The target is a DUF3501 family protein from a Deltaproteobacteria bacterium.

Target sequence: MMRPIALEDILGGERYASRRDAIRRRVIAHKQARRVAVGDRMTFLFEDRATVWYQVQEMLWVERITDLERMREELAVYNELLPGPAELSSTLLIAIDDARRVRDELQRLMGIDRHVRLEVGSAARIAGVFEGGRHTDEKLSTVQYVRFPLDPTLLARVATGAPLTLVVDHPNYRGRVPLPEPVRASLAADLGDPAVADRALREVRDGS

Starting nanobody binder (VHH, numbered sequentially): EVQLVESGGGLVQAGGSLRLSCVASGITVRTANMAWYRQPPGNERDWVATIARLPAEEADSVKGRFTVSRDNAKNTLYLQMNSLEPEDTATYYCWDNGSDIWGQGTLVTVSS

The predicted pose of the binder on its target:
Amino acid sequence: MMRPIALEDILGGERYASRRDAIRRRVIAHKQARRVAVGDRMTFLFEDRATVWYQVQEMLWVERITDLERMREELAVYNELLPGPAELSSTLLIAIDDARRVRDELQRLMGIDRHVRLEVGSAARIAGVFEGGRHTDEKLSTVQYVRFPLDPTLLARVATGAPLTLVVDHPNYRGRVPLPEPVRASLAADLGDPAVADRALREVRDGS
Amino acid sequence: EVQLVESGGGLVQAGGSLRLSCVASGITVRTANMAWYRQPPGNERDWVATIARLPAEEADSVKGRFTVSRDNAKNTLYLQMNSLEPEDTATYYCWDNGSDIWGQGTLVTVSS
């Protein structure tokens, strides 16, 4: 289980400002092992302490938030994105390159929440669980939050190296992506060793 | 009613930087799913970057050079553009996913 981001993890404004460019570059590099494109319009970013920390830190810096109670409020909201025990958490971006097609494409993708899964090895399936209640029934949000809960048997298989495949199987959008080894290993490490996510945060924040 | 107003465009030398602003009314930028698009002269309007509760993704052509951010107190979305190239010349638009409203655009010209 990943530890929540705490006030102790947050850099003060001057320290963050001085490190910001280096932090952003390390976060971009970190995301390379956390990001999976499925087809030409959907990208899943698997969240961890490093990715969530960066977002909170950026938000606090841009808004010049120094009040501790406001900082705690932001932390509470952003910590909801961390994976819980025995689960993976991802942000799904639907990016439609051609602005003329955005409305029609989003309409054709309605119902996507029932068509995303992770496959472990050759037969086991984990349905993606979408966050509800933040959209209109007639308009698909281009950003979705998707969780993949693992039972103890699947958790053990993933932790010992089982292949992972991300599948989108919507009538109007289909893709199967065997996760590249760097991505598979990164996700498996999170599930197998709680300290991995702590190290990821320190690496992006501090450089080591 | 939702309104989006871009500003900050202008002429800049290659290698330079600009920050574009998109001031919103009628929506709360803090919780909105919003994006930047750009339209190069004579071409279609292409996706540049998207932001929601977390910044999700930038287009490959601008990854590492452009950053989307917001200032909730000013209800404003930003696009910070660094290391500009002539190919970045375009009119830049902000877009709100929920309302499907576009801004009027702001022109960025990058000279070589």
């Amino acid at each position: 289980m990943m530890r929540p981001i705490a006030l102790e993890d947050i850099l003060g404004g001057e320290r963050y400002a001085s490190r910001r460019d280096a932090i952003r570059r390390r976060v971009i590099a970190h995301k390379q092992a956390r990001r999976v494109a499925v087809g030409d319009r959907m990208t899943f970013l698997f969240e961890d302490r490093a990715t969530v920390w960066y977002q909170v830190q950026e938000m606090l810096w841009v808004e010049r938030i120094t009040d501790l109670e406001r900082m705690r409020e932001e932390l509470a909201v952003y910590n909801e994105l961390l994976p819980g025990p025995a689960e993976l958490s991802s942000t799904l971006l639907i990016a439609i390159d051609d602005a003329r097609r955005v409305r029609d494409e989003l309409q054709r993708l309605m119902g996507i929440d029932r068509h995303v899964r992770l496959e472990v090895g050759s037969a086991a399936r984990i349905a993606g669980v979408f966050e509800g209640g933040r959209h209109t029934d007639e308009k698909l949000s281009t950003v979705q939050y998707v969780r993949f809960p693992l039972d103890p048997t699947l958790l053990a298989r993933v932790a010992t190296g089982a292949p992972l495949t991300l599948v989108v199987d919507h009538p109007n959008y289909r893709g199967r992506v065997p996760l590249p080894e760097p991505v598979r290993a990164s996700l498996a490490a999170d599930l197998g060793d709680p300290a991995v996510a702590d190290r990821a945060l320190r690496e992006v924040r501090d450089g080591s | 009613e939702v309104q989006l107003v871009e500003s900050g465009g202008g002429l800049v030398q290659a290698g330079g930087s600009l920050r574009l602003s998109c001031v919103a009314s009628g929506i709360t930028v803090r919780t909105a799913n919003m994006a930047w698009y750009r339209q190069p002269p004579g071409n279609e309007r292409d996706w540049v970057a998207t932001i929601a509760r977390l910044p999700a993704e930038e287009a490959d052509s601008v990854k590492g050079r452009f950053t989307v951010s917001r200032d909730n107190a000013k209800n404003t979305l930003y696009l910070q553009m660094n290391s500009l190239e002539p190919e970045d010349t375009a009119t830049y638009y902000c877009w709100d996913n929920g309302s499907d409203i576009w801004g009027q655009g702001t022109l960025v010209t990058v000279s070589s």

All structures here are computed, and every binding outcome is a prediction from those models rather than a measurement.

## Step 1: R30K+D100L

The prediction is that R30K+D100L weakens binding. In the binder's CDR1, K30 keeps the salt bridge that arginine makes with target E74. In CDR3, L100 only rests against target R103, where aspartate forms a salt bridge. The binder's R53 also loses its pairing with target E131. The lost charge pairs are a plausible cause, though the two substitutions are not separated here. The starting design remains the running best.

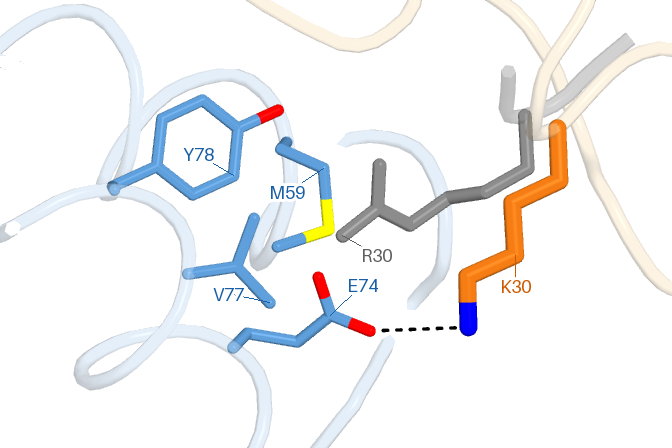
R30K near target M59, E74, V77 and Y78, with the old side chain gray, the new one orange and target residues blue. Only one of the repeated predictions is pictured each time, with dashes for its possible hydrogen bonds; the text follows the consensus of the predictions, so the two can differ.

## Step 2: N33D

The N33D variant is predicted to bind about as well as the running best. This CDR1 position trades a hydrogen bond to target S141 for a salt bridge with R134 and contact with V143. An acid suits the neighboring arginine, but the gain may only offset what is given up. The substitution is not kept.

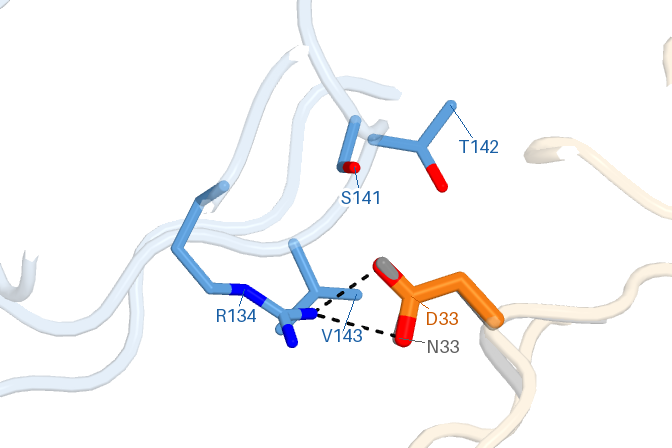
N33D beside target R134, S141, T142 and V143.

## Step 3: L54Y

L54Y makes predicted binding stronger. The CDR2 leucine lies against target Y78 and L81. Tyrosine keeps those contacts, reaches V77 and Y145, and hydrogen bonds to the V77 backbone. The larger ring appears to cover this hydrophobic patch more fully while finding a polar partner. In CDR3, the binder's W95 also gains contact with target L106. This variant becomes the running best.

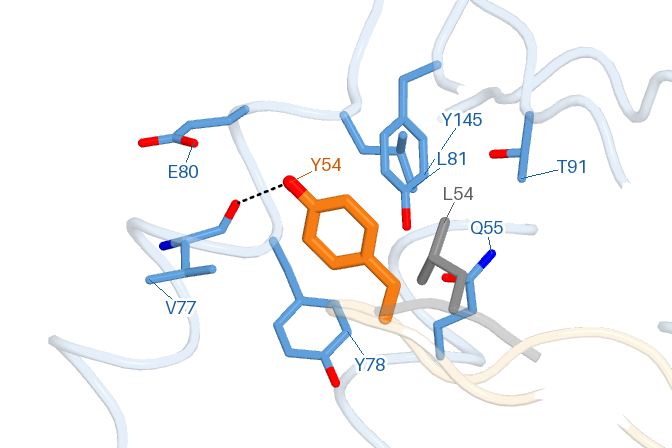
L54Y among target V77, Y78, L81 and Y145.

## Step 4: Y54T+N97Y

The expectation is that Y54T+N97Y greatly weakens binding. The variant has no reliable modeled placement, so only the old contacts offer clues. Threonine is probably too short to span the patch that binder Y54 covers. In CDR3, N97 hydrogen bonds to target L140 and T142, an arrangement a bulky ring is unlikely to reproduce. Either substitution could be responsible, and neither is kept.

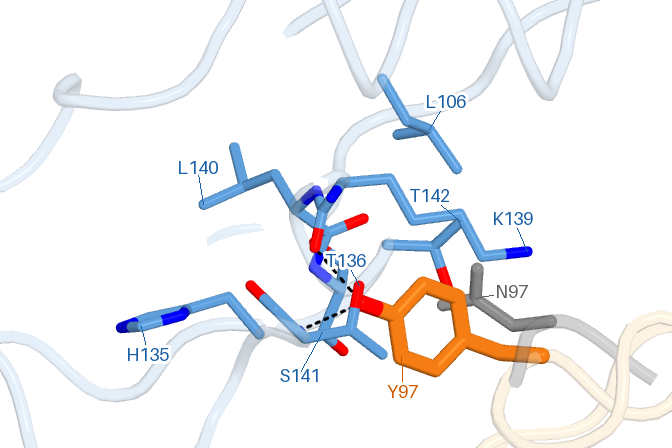
N97Y near target K139, L140, S141 and T142.

## Step 5: N97M+G98A

The N97M+G98A variant is predicted to bind far worse, and its position on the target is uncertain. Methionine lacks the amide with which binder N97 can bond to target L140 and T142. Alanine restricts the backbone at binder G98, which hydrogen bonds to target K139. Both could disturb the fit of CDR3 along this target loop, and the pair is dropped.

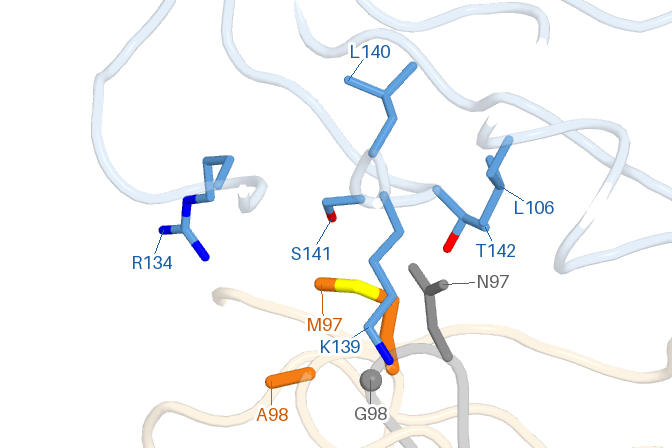
N97M and G98A beside target K139, L140, S141 and T142.

## Step 6: Y54R+S99E

Y54R+S99E makes predicted binding much weaker. Binder R54 contacts target Q55, giving up the tyrosine's hold on V77, Y78, L81 and Y145. In CDR3, S99 only grazes target K139, and E99 finds no stable partner despite its complementary charge. Putting a charge into the hydrophobic patch is the likelier problem, although the pair does not isolate it. Neither is kept.

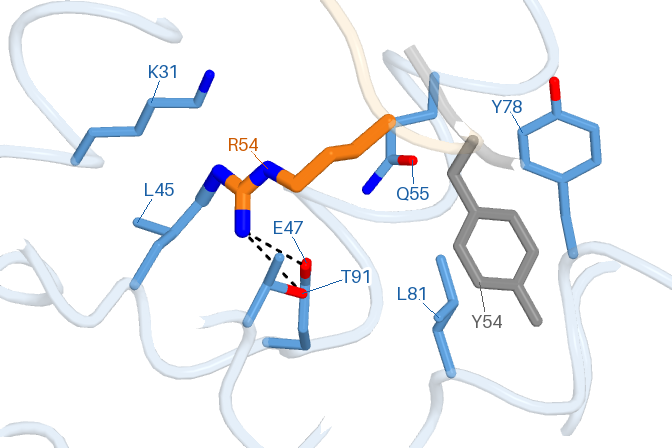
Y54R near target Q55, Y78 and L81.

## Step 7: D100L

The prediction is that D100L alone greatly weakens binding. It removes the binder's salt bridge to target R103, and the complex can no longer be modeled with confidence. Together with step 1, this suggests that the arginine needs an acidic partner and that hydrophobic contact is a poor replacement. D100 stays.

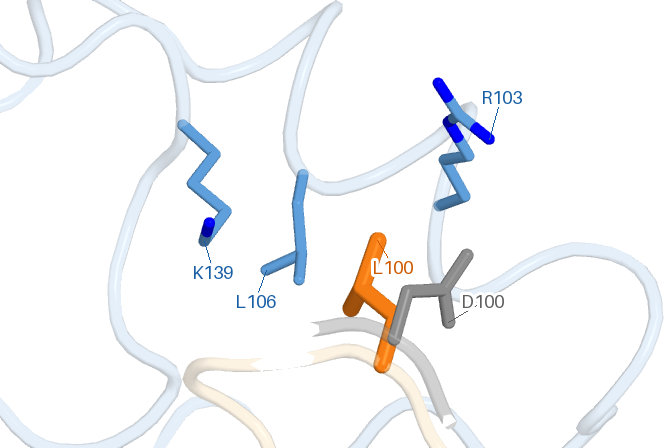
D100L near target R103, L106 and K139.

## Step 8: R53E

The R53E variant is expected to bind far worse. In the running best, this CDR2 arginine forms a salt bridge with target E131. Glutamate would put a negative charge near that acid, so repulsion is a reasonable explanation, though there is no trustworthy model of the new contacts. R53 stays.

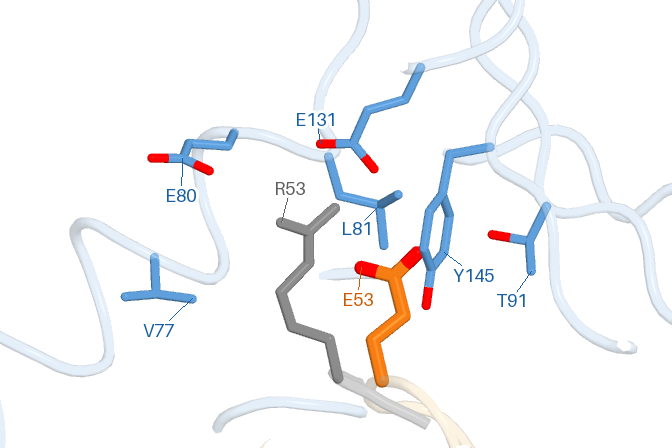
R53E laid onto the earlier design's pose, near target E80, E131 and Y145.

## Step 9: N33H

N33H makes predicted binding much weaker. In the running best, binder N33 hydrogen bonds to target R134 and S141. Histidine keeps the S141 bond and adds packing and a backbone bond at V143, but loses R134. That loss, or the bulk of the ring, may outweigh the additions, although the contacts hardly account for so large a drop. The substitution is dropped.

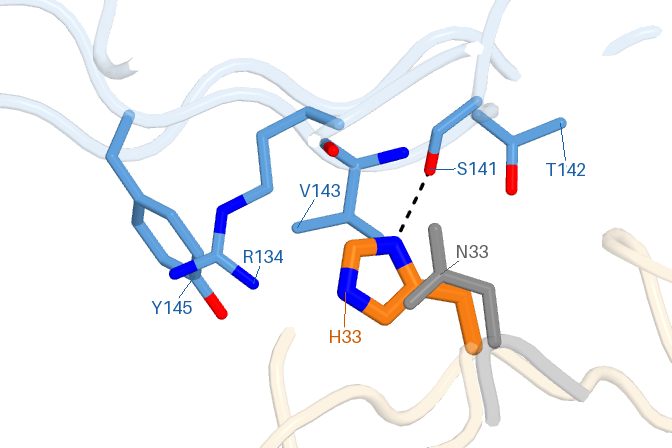
N33H beside target R134, S141 and V143.

## Step 10: G98E

The expectation is that G98E weakens binding. The binder glycine's backbone bond to target K139 disappears, and glutamate merely brushes the lysine without forming a salt bridge. Framework contacts loosen too: binder Y37 leaves target V102, and binder W47 loses its backbone bond to target D97. A long side chain here may shift how the whole binder sits. It is not kept.

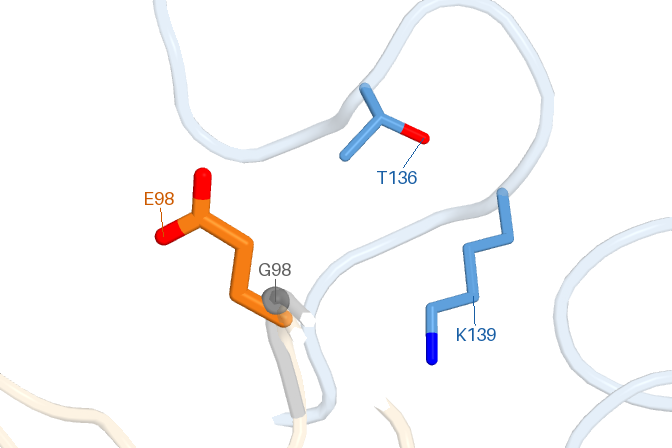
G98E near target T136 and K139.

## Step 11: A52P

The A52P variant is predicted to bind far worse. Proline touches target V143 just as this CDR2 alanine does, but the nearby binder Y54 loses target L81 and Y145 and meets M59 instead. The rigid proline probably reshapes the loop and pulls the tyrosine partly out of its patch. A52 stays.

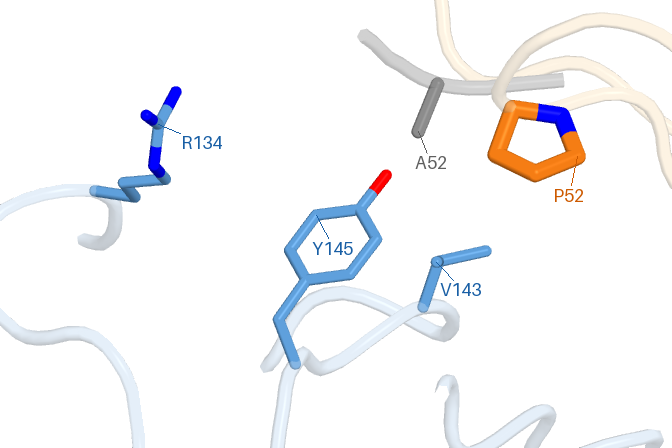
A52P beside target R134, V143 and Y145.

## Step 12: R53G

R53G makes predicted binding much weaker. The salt bridge to target E131 goes, and glycine makes only marginal contact with target Y78. Farther away, binder W47 loses its backbone bond to target D97, and binder E44 stops packing against target R100. Besides removing the charge, glycine may leave CDR2 too flexible. It is dropped.

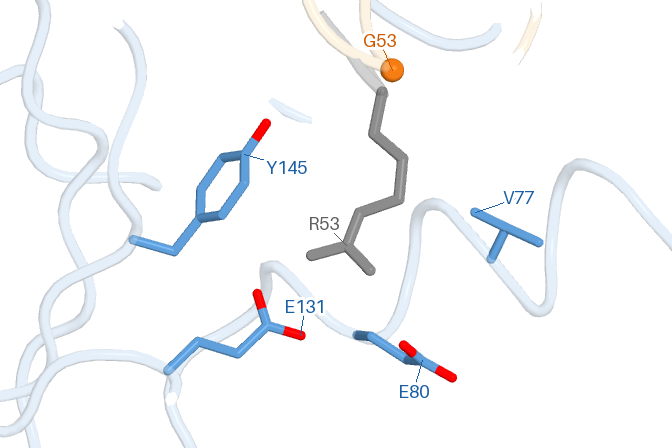
R53G near target V77, E80, E131 and Y145.

## Step 13: R53Q+S99L

The prediction is that R53Q+S99L greatly weakens binding. No dependable bound arrangement emerges. Glutamine cannot keep binder R53's salt bridge to target E131, and leucine puts a hydrophobic group where binder S99 lightly touches target K139. The result cannot be assigned to either substitution, and neither is kept.

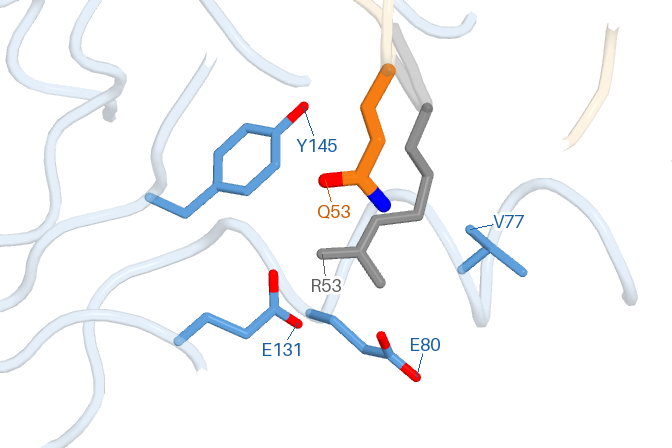
R53Q laid onto the earlier design's pose, near target V77, E80, E131 and Y145.

## Step 14: N33D

The N33D variant, now on a binder carrying Y54, is predicted to bind better. Aspartate replaces hydrogen bonds to target R134 and S141 with a salt bridge to R134, and binder N97 gains a backbone bond to target K139 while losing one to L140. The charge pair probably supplies the gain. It also forms in step 2, however, and the contacts do not explain why it helps only now. This variant becomes the running best.

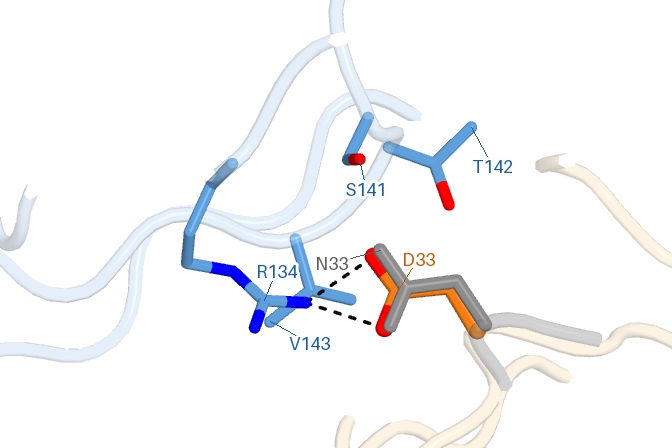
N33D beside target R134, S141, T142 and V143.

## Step 15: P55F+G98S

P55F+G98S makes predicted binding stronger. In CDR2, proline touches target Q55, whereas phenylalanine lies against L45, T91, L93 and V143, a largely hydrophobic surface on the target's strands. Binder S98, like the glycine before it, only skims target T136 and K139.

The surrounding contacts shift as well. Binder Y54 trades its bond to the target V77 backbone for one between its own backbone and target Y145. Binder E57 gains a salt bridge with target K31, binder D33 bonds to the target V143 backbone, and binder R53 leaves target E131. Burial of the phenyl ring is the likeliest source of the gain, though F55 is not tested alone. Both substitutions enter the running best.

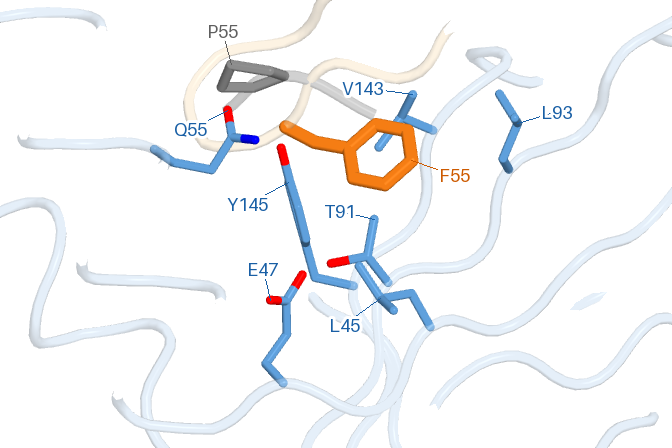
P55F among target L45, T91, L93 and V143.

## Step 16: Y54L

The expectation is that Y54L leaves binding about unchanged. Leucine now reaches the same target residues as tyrosine (V77, Y78, L81 and Y145) and keeps the backbone bond to Y145. With binder F55 next door, the loop seems to sit so that either hydrophobic side chain serves, unlike in step 3. The running best retains Y54.

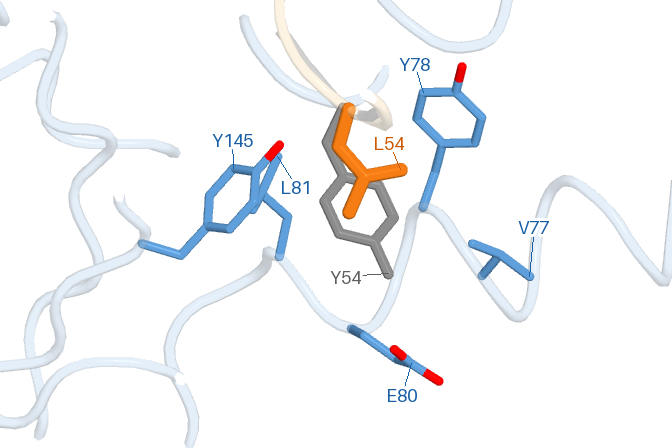
Y54L among target V77, Y78, L81 and Y145.

## Step 17: D33E+D100Y

The D33E+D100Y variant is predicted to bind far worse. The longer binder E33 bonds to target S141 and T142 and misses R134, so keeping the charge does not keep the salt bridge. Binder Y100 leans on target R103 without the aspartate's charge pairing, and binder D60 loses its salt bridge to target R35. These losses probably explain the drop, though each substitution's share is unknown. Neither is kept.

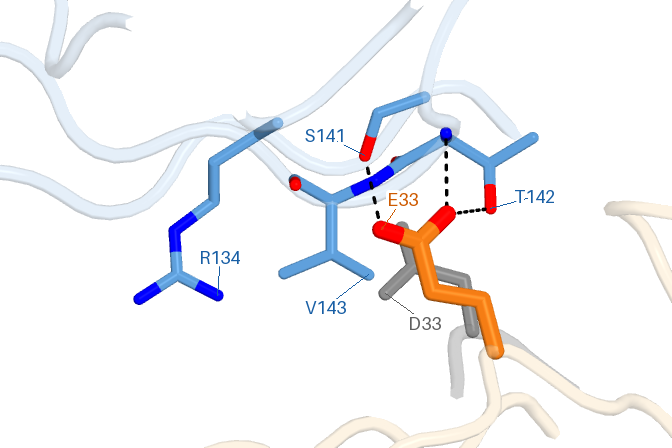
D33E beside target R134, S141, T142 and V143.

## Step 18: R53Q

R53Q makes predicted binding about the same. Since step 15, binder R53 no longer pairs with target E131 and instead bonds through its backbone to target Y78, which glutamine does equally well. This suggests that the charge matters only while the loop places it near E131. The running best retains R53.

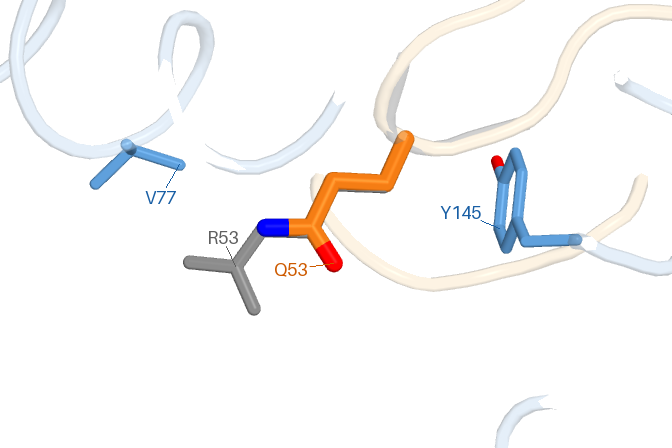
R53Q near target V77 and Y145.

## Final design

The best design overall comes from step 15 and carries N33D+L54Y+P55F+G98S. It is predicted to bind far better than the starting nanobody, with a confidently modeled interface.

Final sequence: EVQLVESGGGLVQAGGSLRLSCVASGITVRTADMAWYRQPPGNERDWVATIARYFAEEADSVKGRFTVSRDNAKNTLYLQMNSLEPEDTATYYCWDNSSDIWGQGTLVTVSS

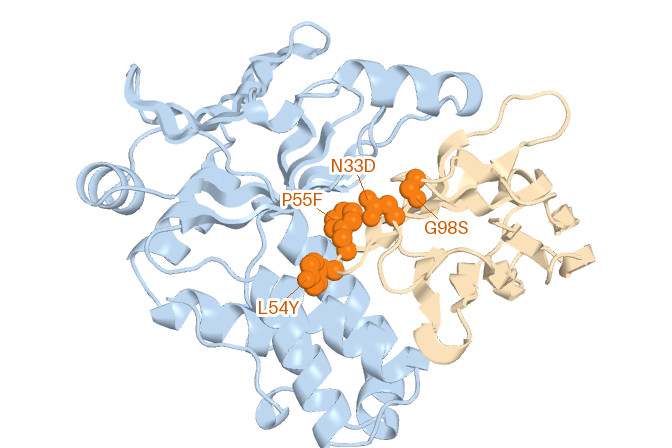
The whole final complex, with the target pale blue, the binder pale orange and side chains that differ from the start as orange spheres.

## What the target wants

The predictions favor hydrophobic side chains in CDR2. Binder position 54 covers target V77, Y78, L81 and Y145, with tyrosine or, once F55 is present, leucine. Phenylalanine at 55 covers target L45, T91, L93 and V143. Alanine at 52 appears to support that arrangement, and position 53 accepts arginine or glutamine in the final loop.

Around this core, the models favor aspartate at binder positions 33 and 100, facing target R134 and R103. Along target K139 to T142, they favor keeping the hydrogen-bonding N97, with glycine or serine at 98. Binder Y37, W47 and W95 pack against the target and E57 pairs with its basic residues, but none is varied here, so their importance is untested.

The substitutions to avoid, by prediction, are histidine at 33, proline at 52, glutamate at 98 and leucine at 100, along with glycine or glutamate at 53 while that position pairs with target E131. Glutamate at 33, threonine or arginine at 54, tyrosine or methionine at 97, alanine at 98, glutamate or leucine at 99 and tyrosine at 100 appear only in unfavorable pairs, so the case against each is less certain.